# Substitutions in a minibinder against a Bacillaceae glutaredoxin domain

The target was a glutaredoxin domain-containing protein from Bacillaceae, and the sequence used may represent just one domain of it.

Target sequence: MIMNTKVVIYTAEGCSFCIKQKEWLDNHSIEYKEKKVEFEKNRQELLEKKVLGVPYTIIKIEDEPNEITVAGFKLNKLESLLLED

The starting minibinder, 92 residues long: MSEIERELEKLLRILRRARNNPPKYIYESDNAIQRAFENITKRPSEEAIELLIDFVEKALQGEEEEEGSSFIPIDLLIELVTLLLERVRAAQ

Folding the sequences together gives this model.
């Protein structure tokens, strides 16, 4: 049974790793919501989390109490979280 | 002025100077800058801030990215350090 999973990625203009991660997600048909830090609301969300860098990925799996976060461009970790099982 | 305030102001001067020159990002690997920043927000000290400054200065030399790297928007880091400095001043 495939769990319902929501993916959010924080990005910035000019961030080459952000582009590569979005391409990887698109190539694997993984839906995601992009939050650009150029928008003040998204920047404030990162400030509240004290997160400095992009790409920053939040994965919410249905029925899991805690969200999973991935700081930086880590495709092997995303593959493990999103494609395996 | 406290040593912590002076070190945070030094960090802001470095970041503002770097912001004026493209690129507007700091590359880091292994999340070193993120971890150092987390440490100073929990327990600011002259030594911890100097370590963060060292990581920032090395990262500003601009090495190519590898998997595991983050792009740190300089404006975001300036804003976070500014908030920390305000907290430190308010605690006087």
């Amino acid at each position: 049974m495939i769990m319902n999973t929501k993916v959010v990625i924080y990005t910035a203009e000019g961030c080459s790793f952000c582009i590569k991660q979005k391409e990887w997600l698109d190539n694997h048909s993984i839906e995601y919501k992009e939050k650009k830090v150029e928008f003040e609301k998204n920047r404030q969300e990162l400030l509240e989390k004290k997160v400095l860098g992009v790409p920053y990925t939040i994965i919410k799996i249905e029925d899991e109490p805690n969200e999973i976060t991935v700081a930086g461009f880590k495709l092997n970790k995303l593959e493990s979280l999103l494609l395996e099982d | 002025m406290s040593e912590i305030e002076r070190e945070l102001e030094k960090l802001l001067r470095i970041l503002r100077r770097a912001r004026n020159n493209p690129p507007k990002y700091i590359y880091e690997s292994d999340n070193a800058i993120q971890r150092a920043f987390e440490n100073i927000t929990k327990r600011p000290s002259e030594e911890a801030i100097e370590l963060l400054i060292d990581f920032v200065e090395k990262a500003l030399q601009g090495e190519e990215e590898e998997e595991g790297s983050s792009f740190i928007p300089i404006d975001l880091l300036i804003e976070l350090v500014t908030l920390l400095l305000e907290r430190v001043r308010a605690a006087q």

The site took in three stretches of the target: the loop and helix from A12 to K20, the helix and loop from R43 to P55, and the segment from A71 to N76. All structures and outcomes described here were computed, and no affinity was measured. Each design made one substitution in the template, meaning the best binder up to that point.

## E to K at position 65

Binder E65 sat in a loop and only grazed target F17. With lysine in its place, the binder was predicted to hold the target about as before, and the template was kept. K65 was just as peripheral, while binder F71 shifted from target F17 toward G14 and V54. The sign of the charge here seemed to matter little.

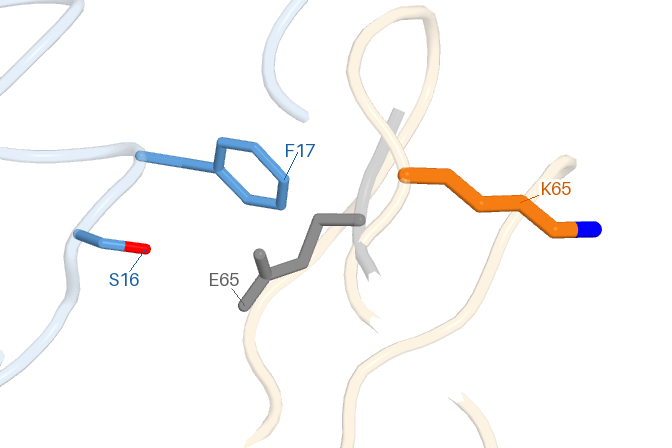
E to K at position 65 near target S16 and F17, with the old side chain gray, the new one orange and target residues blue. Throughout, dashed lines are the polar contacts of just the one model drawn; a bond that most other predictions lack is treated as absent in the text.

## Y to K at position 25

Y25, in another binder loop, hydrogen-bonded to the backbone of target E13. In silico, lysine raised affinity, and this design became the template. K25 itself only brushed target G14, but binder E65 gained a hydrogen bond to target S16, and binder S70 and F71 settled against target G53 and V54, respectively. Some other contacts lapsed. The benefit may have come from this resettling more than from any grip by the lysine.

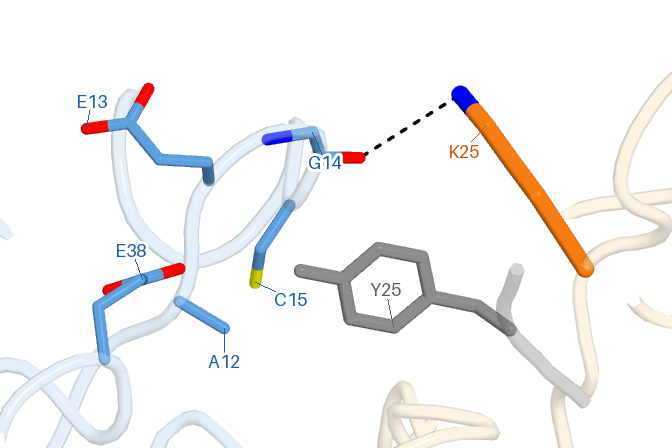
Y to K at position 25, with target A12, E13, G14, C15 and E38.

## G to A at position 68

Binder loop residue G68 made a main-chain hydrogen bond with target F73. Alanine registered as probably neutral for predicted affinity and was not kept. The bond disappeared, while A68 and binder Y27 came to rest on target F17 and binder E65 left it. The gains and losses plausibly cancelled.

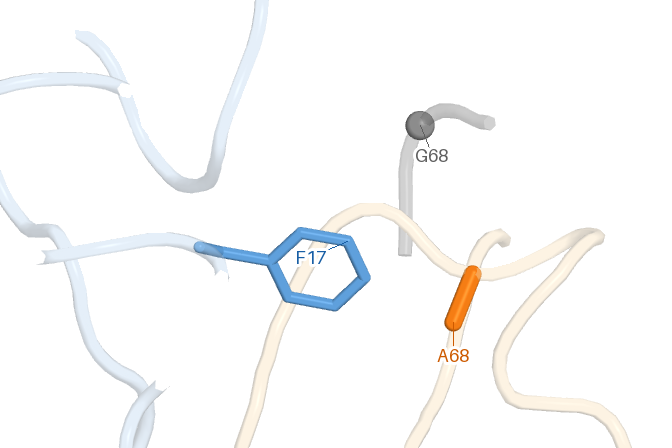
G to A at position 68 beside target F17, with the old binder laid onto the new pose.

## S to R at position 70

S70, in the binder's second strand, lay against target G53 and hydrogen-bonded to the backbone of target G72. With arginine, computed affinity roughly matched that of the template, which stayed unchanged. R70 kept the G53 contact without the hydrogen bond, and binder E79 ended up near the like-charged target E40. The serine's bond was apparently dispensable.

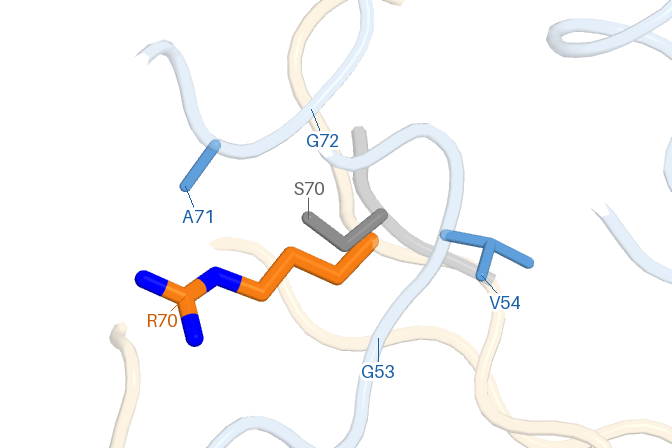
S to R at position 70, with target G53, V54, A71 and G72.

## S to P at position 70

The same serine, touching target G53 and bonded to G72, was changed to proline. The resulting binder was expected to bind about as before, so serine remained. The ring lay against both target glycines and binder L76 reached target L46, but binder S69 lost its main-chain bond to target F73. Added packing may have offset the lost hydrogen bonding.

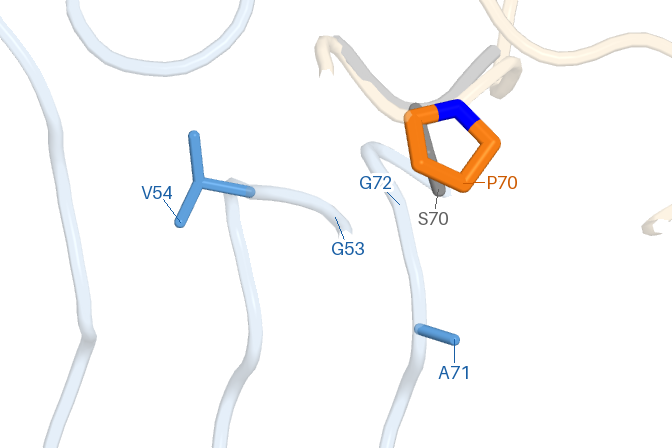
S to P at position 70, with target G53, V54, A71 and G72.

## I to L at position 72

I72, further along that binder strand, rested against target L52. In the model, leucine lowered affinity sharply, and it was rejected. No reliable bound arrangement emerged, so there were no new contacts to inspect. Isoleucine branches at its beta carbon and favors strands, and moving that branch may have disturbed either the strand or its fit against L52.

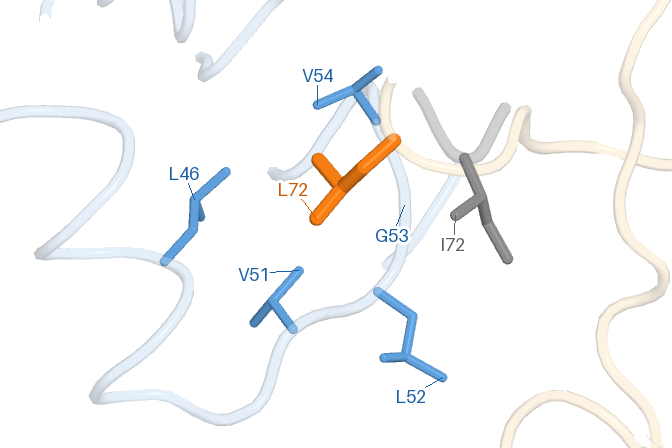
I to L at position 72, with target L46 and V51 through V54.

## S to G at position 69

Binder S69, in the loop just before the strand, shared a main-chain hydrogen bond with target F73. Glycine came out as a predicted affinity gain and entered the template. The bond survived, while binder Y27 gained contact with target F17, and binder L76 and E79 with target L47. Glycine's small size and backbone freedom probably let the surrounding parts seat better.

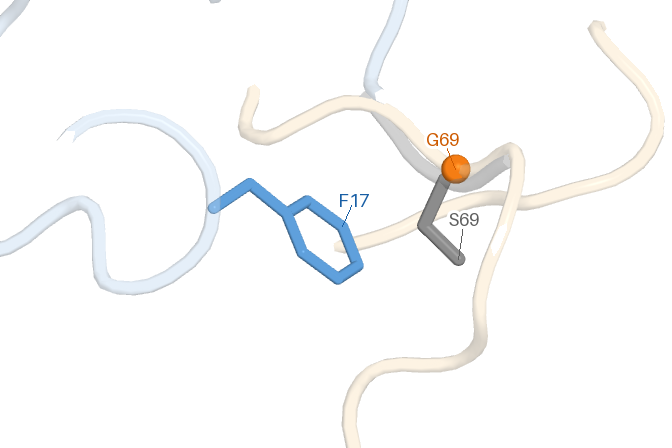
S to G at position 69, beside target F17.

## E to L at position 38

E38, on the binder's second helix, had no consistent contact with the target. With leucine, modelled affinity rose above the template's, and the substitution was carried forward. L38 leaned on target K50, whose long hydrocarbon stem likely suited a nonpolar partner. Elsewhere, the backbone of binder E66 gained a hydrogen bond to target K20, while binder K25 and G68 lost theirs to target G14 and F73.

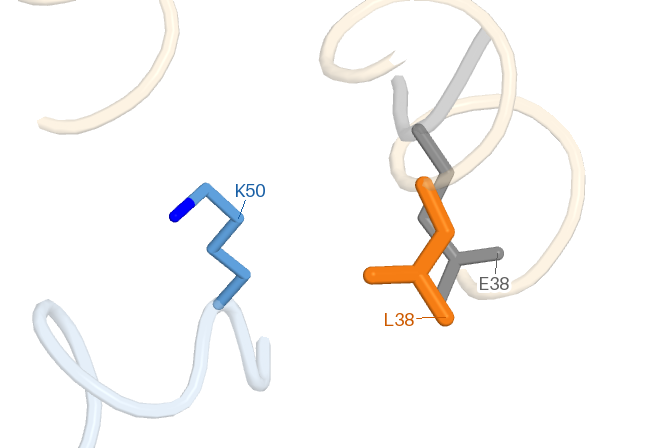
E to L at binder position 38, beside target K50.

## E to V at position 65

Binder E65, still only skimming target F17, was changed to valine. The binder was then predicted to hold the target more loosely, and glutamate stayed. V65 made fuller contact with F17, and binder K25 and G68 recovered their bonds to the target backbone, although the bond from binder E66 to target K20 went. These contacts did not explain the loss. Since lysine had been tolerated, this loop position may have preferred a flexible, polar side chain.

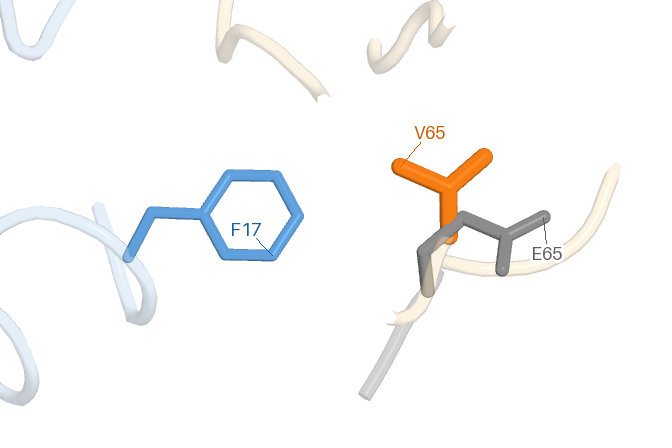
E to V at position 65, beside target F17.

## G to E at position 68

By now binder G68 made only glancing contact with target F17 and F73. In silico, glutamate raised affinity, giving a new template. E68 lay along target F73, K74 and L75 and hydrogen-bonded to the L75 backbone. Binder K25 regained its bond to target G14, while binder E66 lost its bond to target K20. Glutamate's length and polarity presumably let it engage a segment that alanine had not.

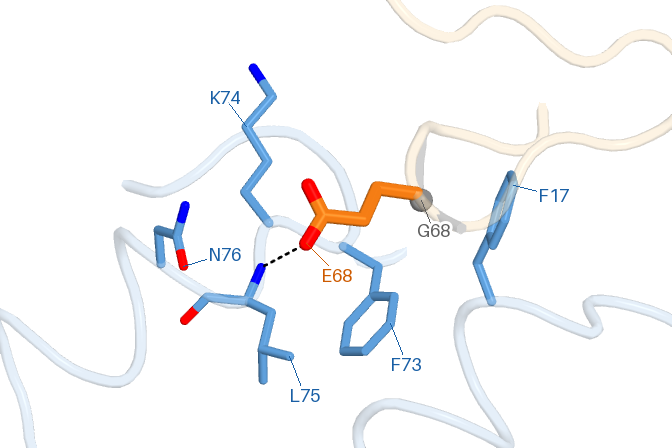
G to E at position 68, with target F17, F73, K74, L75 and N76.

## P to R at position 23

Binder P23 lay in a loop with no lasting target contact. Arginine was predicted to make little difference to affinity and was not retained. R23 found no partner either, and the bond from binder K25 to the backbone of target G14 dropped out. The position was probably too remote to contribute.

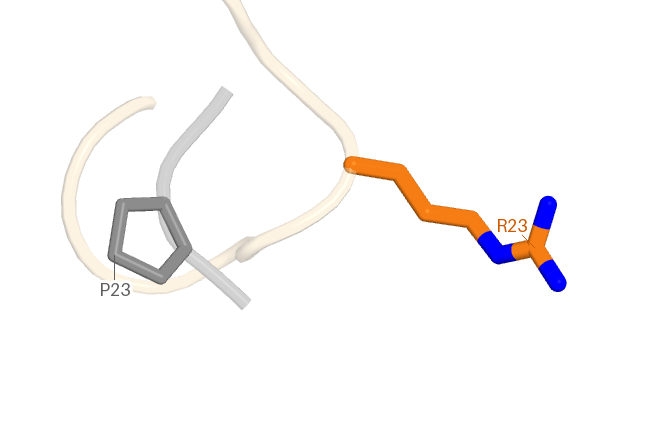
P to R at position 23, with the old binder laid onto the new pose and no target residue near enough to draw.

## L to Q at position 76

L76, on the binder's fourth helix, nestled among target R43, L47 and L52. With glutamine, computed affinity fell far below the template's, and leucine stayed. The variant could not be placed on the target with confidence. A likely cause was the cost of burying an amide against a largely hydrocarbon surface without suitable hydrogen-bond partners.

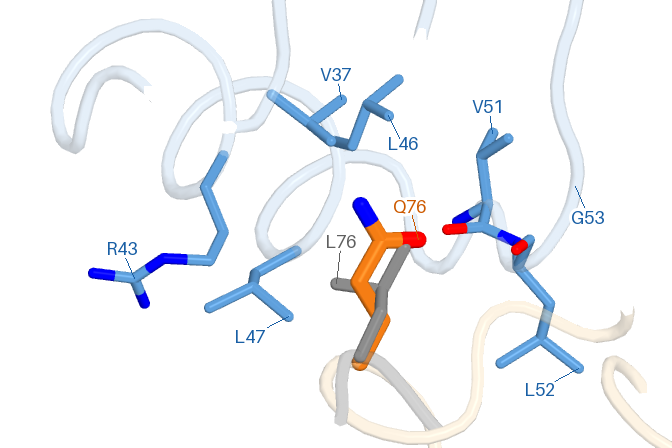
L to Q at position 76, with the variant laid onto the earlier design's pose among target residues including R43, L46, L47 and L52.

## G to F at position 69

Binder G69, bonded through its main chain to target F73, was replaced by phenylalanine. This binder was expected to bind far more loosely and was discarded. F69 kept the bond and reached target F17, but binder E68 lost its contact with target F73 and its bond to L75, and binder L76 left target L47. The ring seemed to push its neighbors out of place, consistent with glycine having also outperformed serine.

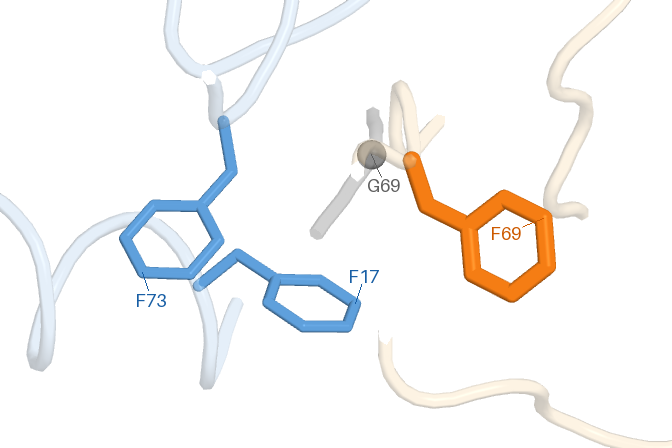
G to F at position 69, with target F17 and F73.

## L to W at position 38

Binder L38 rested on target K50. In the calculations, tryptophan lowered affinity greatly, so leucine was retained. W38 touched target K50 and L52 and even hydrogen-bonded to the K50 backbone, while binder L77 lost contact with L52. The contacts alone did not account for so large a drop, though the bulky indole may have crowded a spot that leucine fitted comfortably.

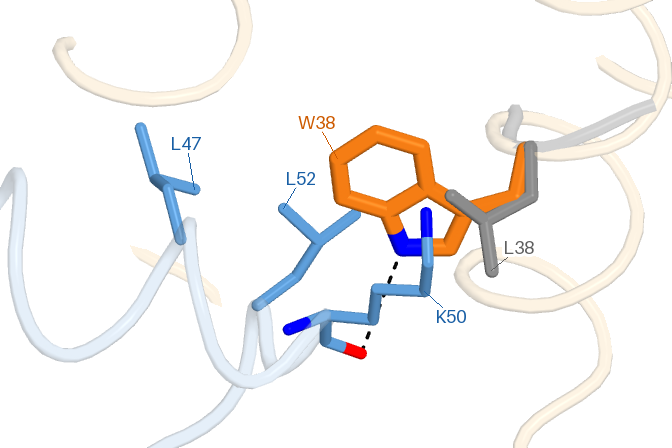
L to W at position 38 near target L47, K50 and L52, with the old binder laid onto the new pose.

## L to Q at position 80

Binder L80, a helical turn beyond L76, touched target L47 and L52. Glutamine registered as a predicted affinity gain and joined the template. Q80 kept both contacts, added target K50, and hydrogen-bonded to the backbone of target L46 and V51. Here the amide had partners, which probably repaid the cost of burial and distinguished this from the same substitution at position 76.

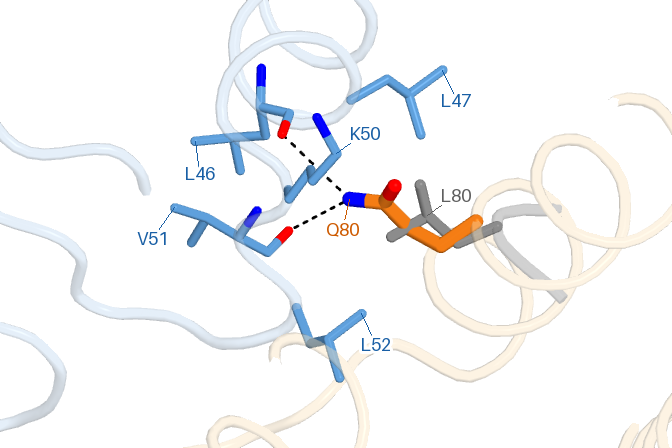
L to Q at position 80, with target L46, L47, K50, V51 and L52.

## Q to R at position 80

Binder Q80, bridging the backbone of target L46 and V51 and touching L47, K50 and L52, was changed to arginine. Modelled affinity decreased relative to the template, which kept glutamine. R80 held the V51 bond and both leucine contacts but lost L46 and K50. Binder L76 and E79 also came off target L47, and binder T41 off K50. Arginine was probably too long, and lacked the amide's pairing of donor and acceptor.

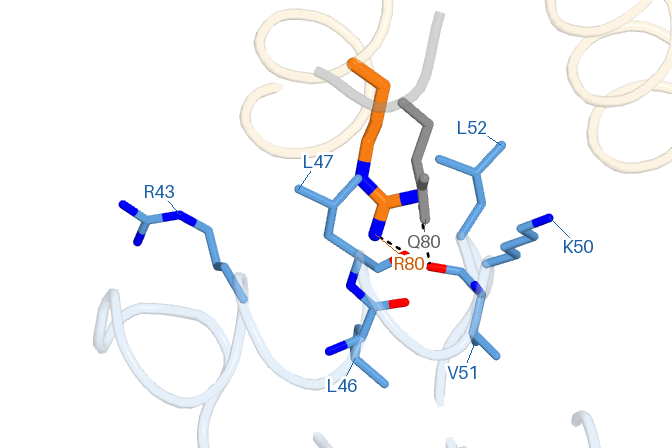
Q to R at position 80, with target R43, L46, L47, K50, V51 and L52.

## L to A at position 77

L77, on the same binder helix, lay against target L52. With alanine there, the binder was predicted to bind much as before, and the template stood. A77 scarcely reached L52, binder Q34 lost its packing on that residue, and binder F71 left target A12. With other binder side chains surrounding L52, this leucine appeared largely redundant.

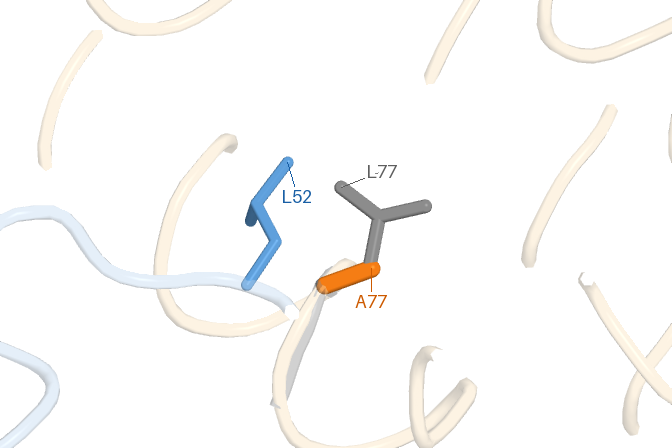
L to A at position 77, beside target L52.

## Q to I at position 34

Q34, on the binder's second helix, hydrogen-bonded to the backbone of target K50 and L52 and also lay against L52. In silico, isoleucine lowered affinity steeply and was rejected. I34 still touched L52, but its side chain could form no hydrogen bonds, and binder Q80 lost contact with target K50. The missing bonds to the target backbone were the likeliest cause.

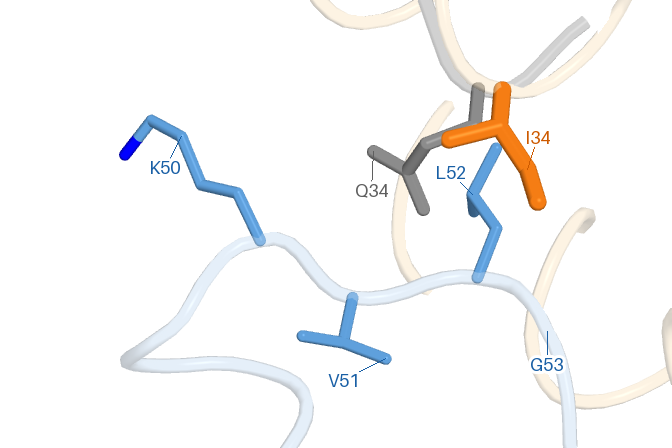
Q to I at position 34, with target K50, V51, L52 and G53.

## The final design and what the target wanted

The best design was the template formed by L to Q at position 80. It also carried Y to K at position 25, E to L at position 38, G to E at position 68 and S to G at position 69. Its predicted binding was far better than that of the starting binder, and its interface was modelled with confidence.

Final sequence: MSEIERELEKLLRILRRARNNPPKKIYESDNAIQRAFLNITKRPSEEAIELLIDFVEKALQGEEEEEEGSFIPIDLLIEQVTLLLERVRAAQ

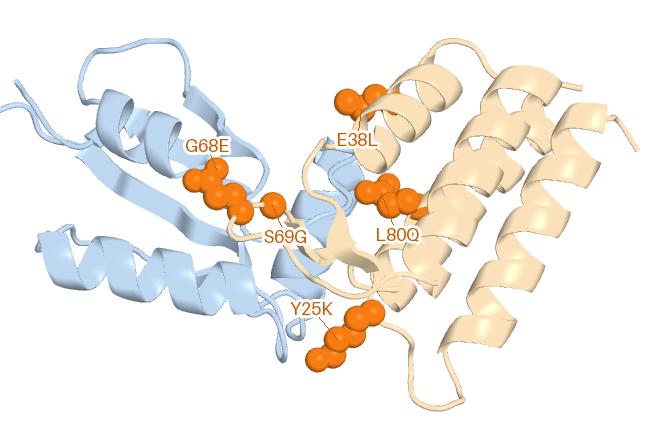
The whole final complex, with the target pale blue, the binder pale orange and side chains that differ from the start as orange spheres.

The predictions favored a binder that covered target L47 and L52 with closely fitting nonpolar side chains while hydrogen-bonding to the nearby backbone. On the binder, that meant isoleucine at 72, leucine at 76, glutamines at 34 and 80, and a moderately sized hydrophobe at 38 against target K50. Binder F37 on target L52, F71 paired with the main chain of target V54, and E79 in a salt bridge with target R43 appeared in both the first and final interfaces, though none was tested by substitution.

Along target F73 to L75, the models preferred glutamate at binder position 68 and glycine at 69. They also preferred lysine to tyrosine at 25, perhaps indirectly. Binder positions 23, 70 and 77 tolerated what was tried, and 65 accepted either charge.

The predictions argued against large aromatics at binder positions 38 and 69, isoleucine at 34, glutamine at 76 and even the conservative leucine at 72, and less strongly against valine at 65 and arginine at 80. Extra contact alone was a poor guide: the favored side chains were those that appeared to fit without dislodging important neighbors.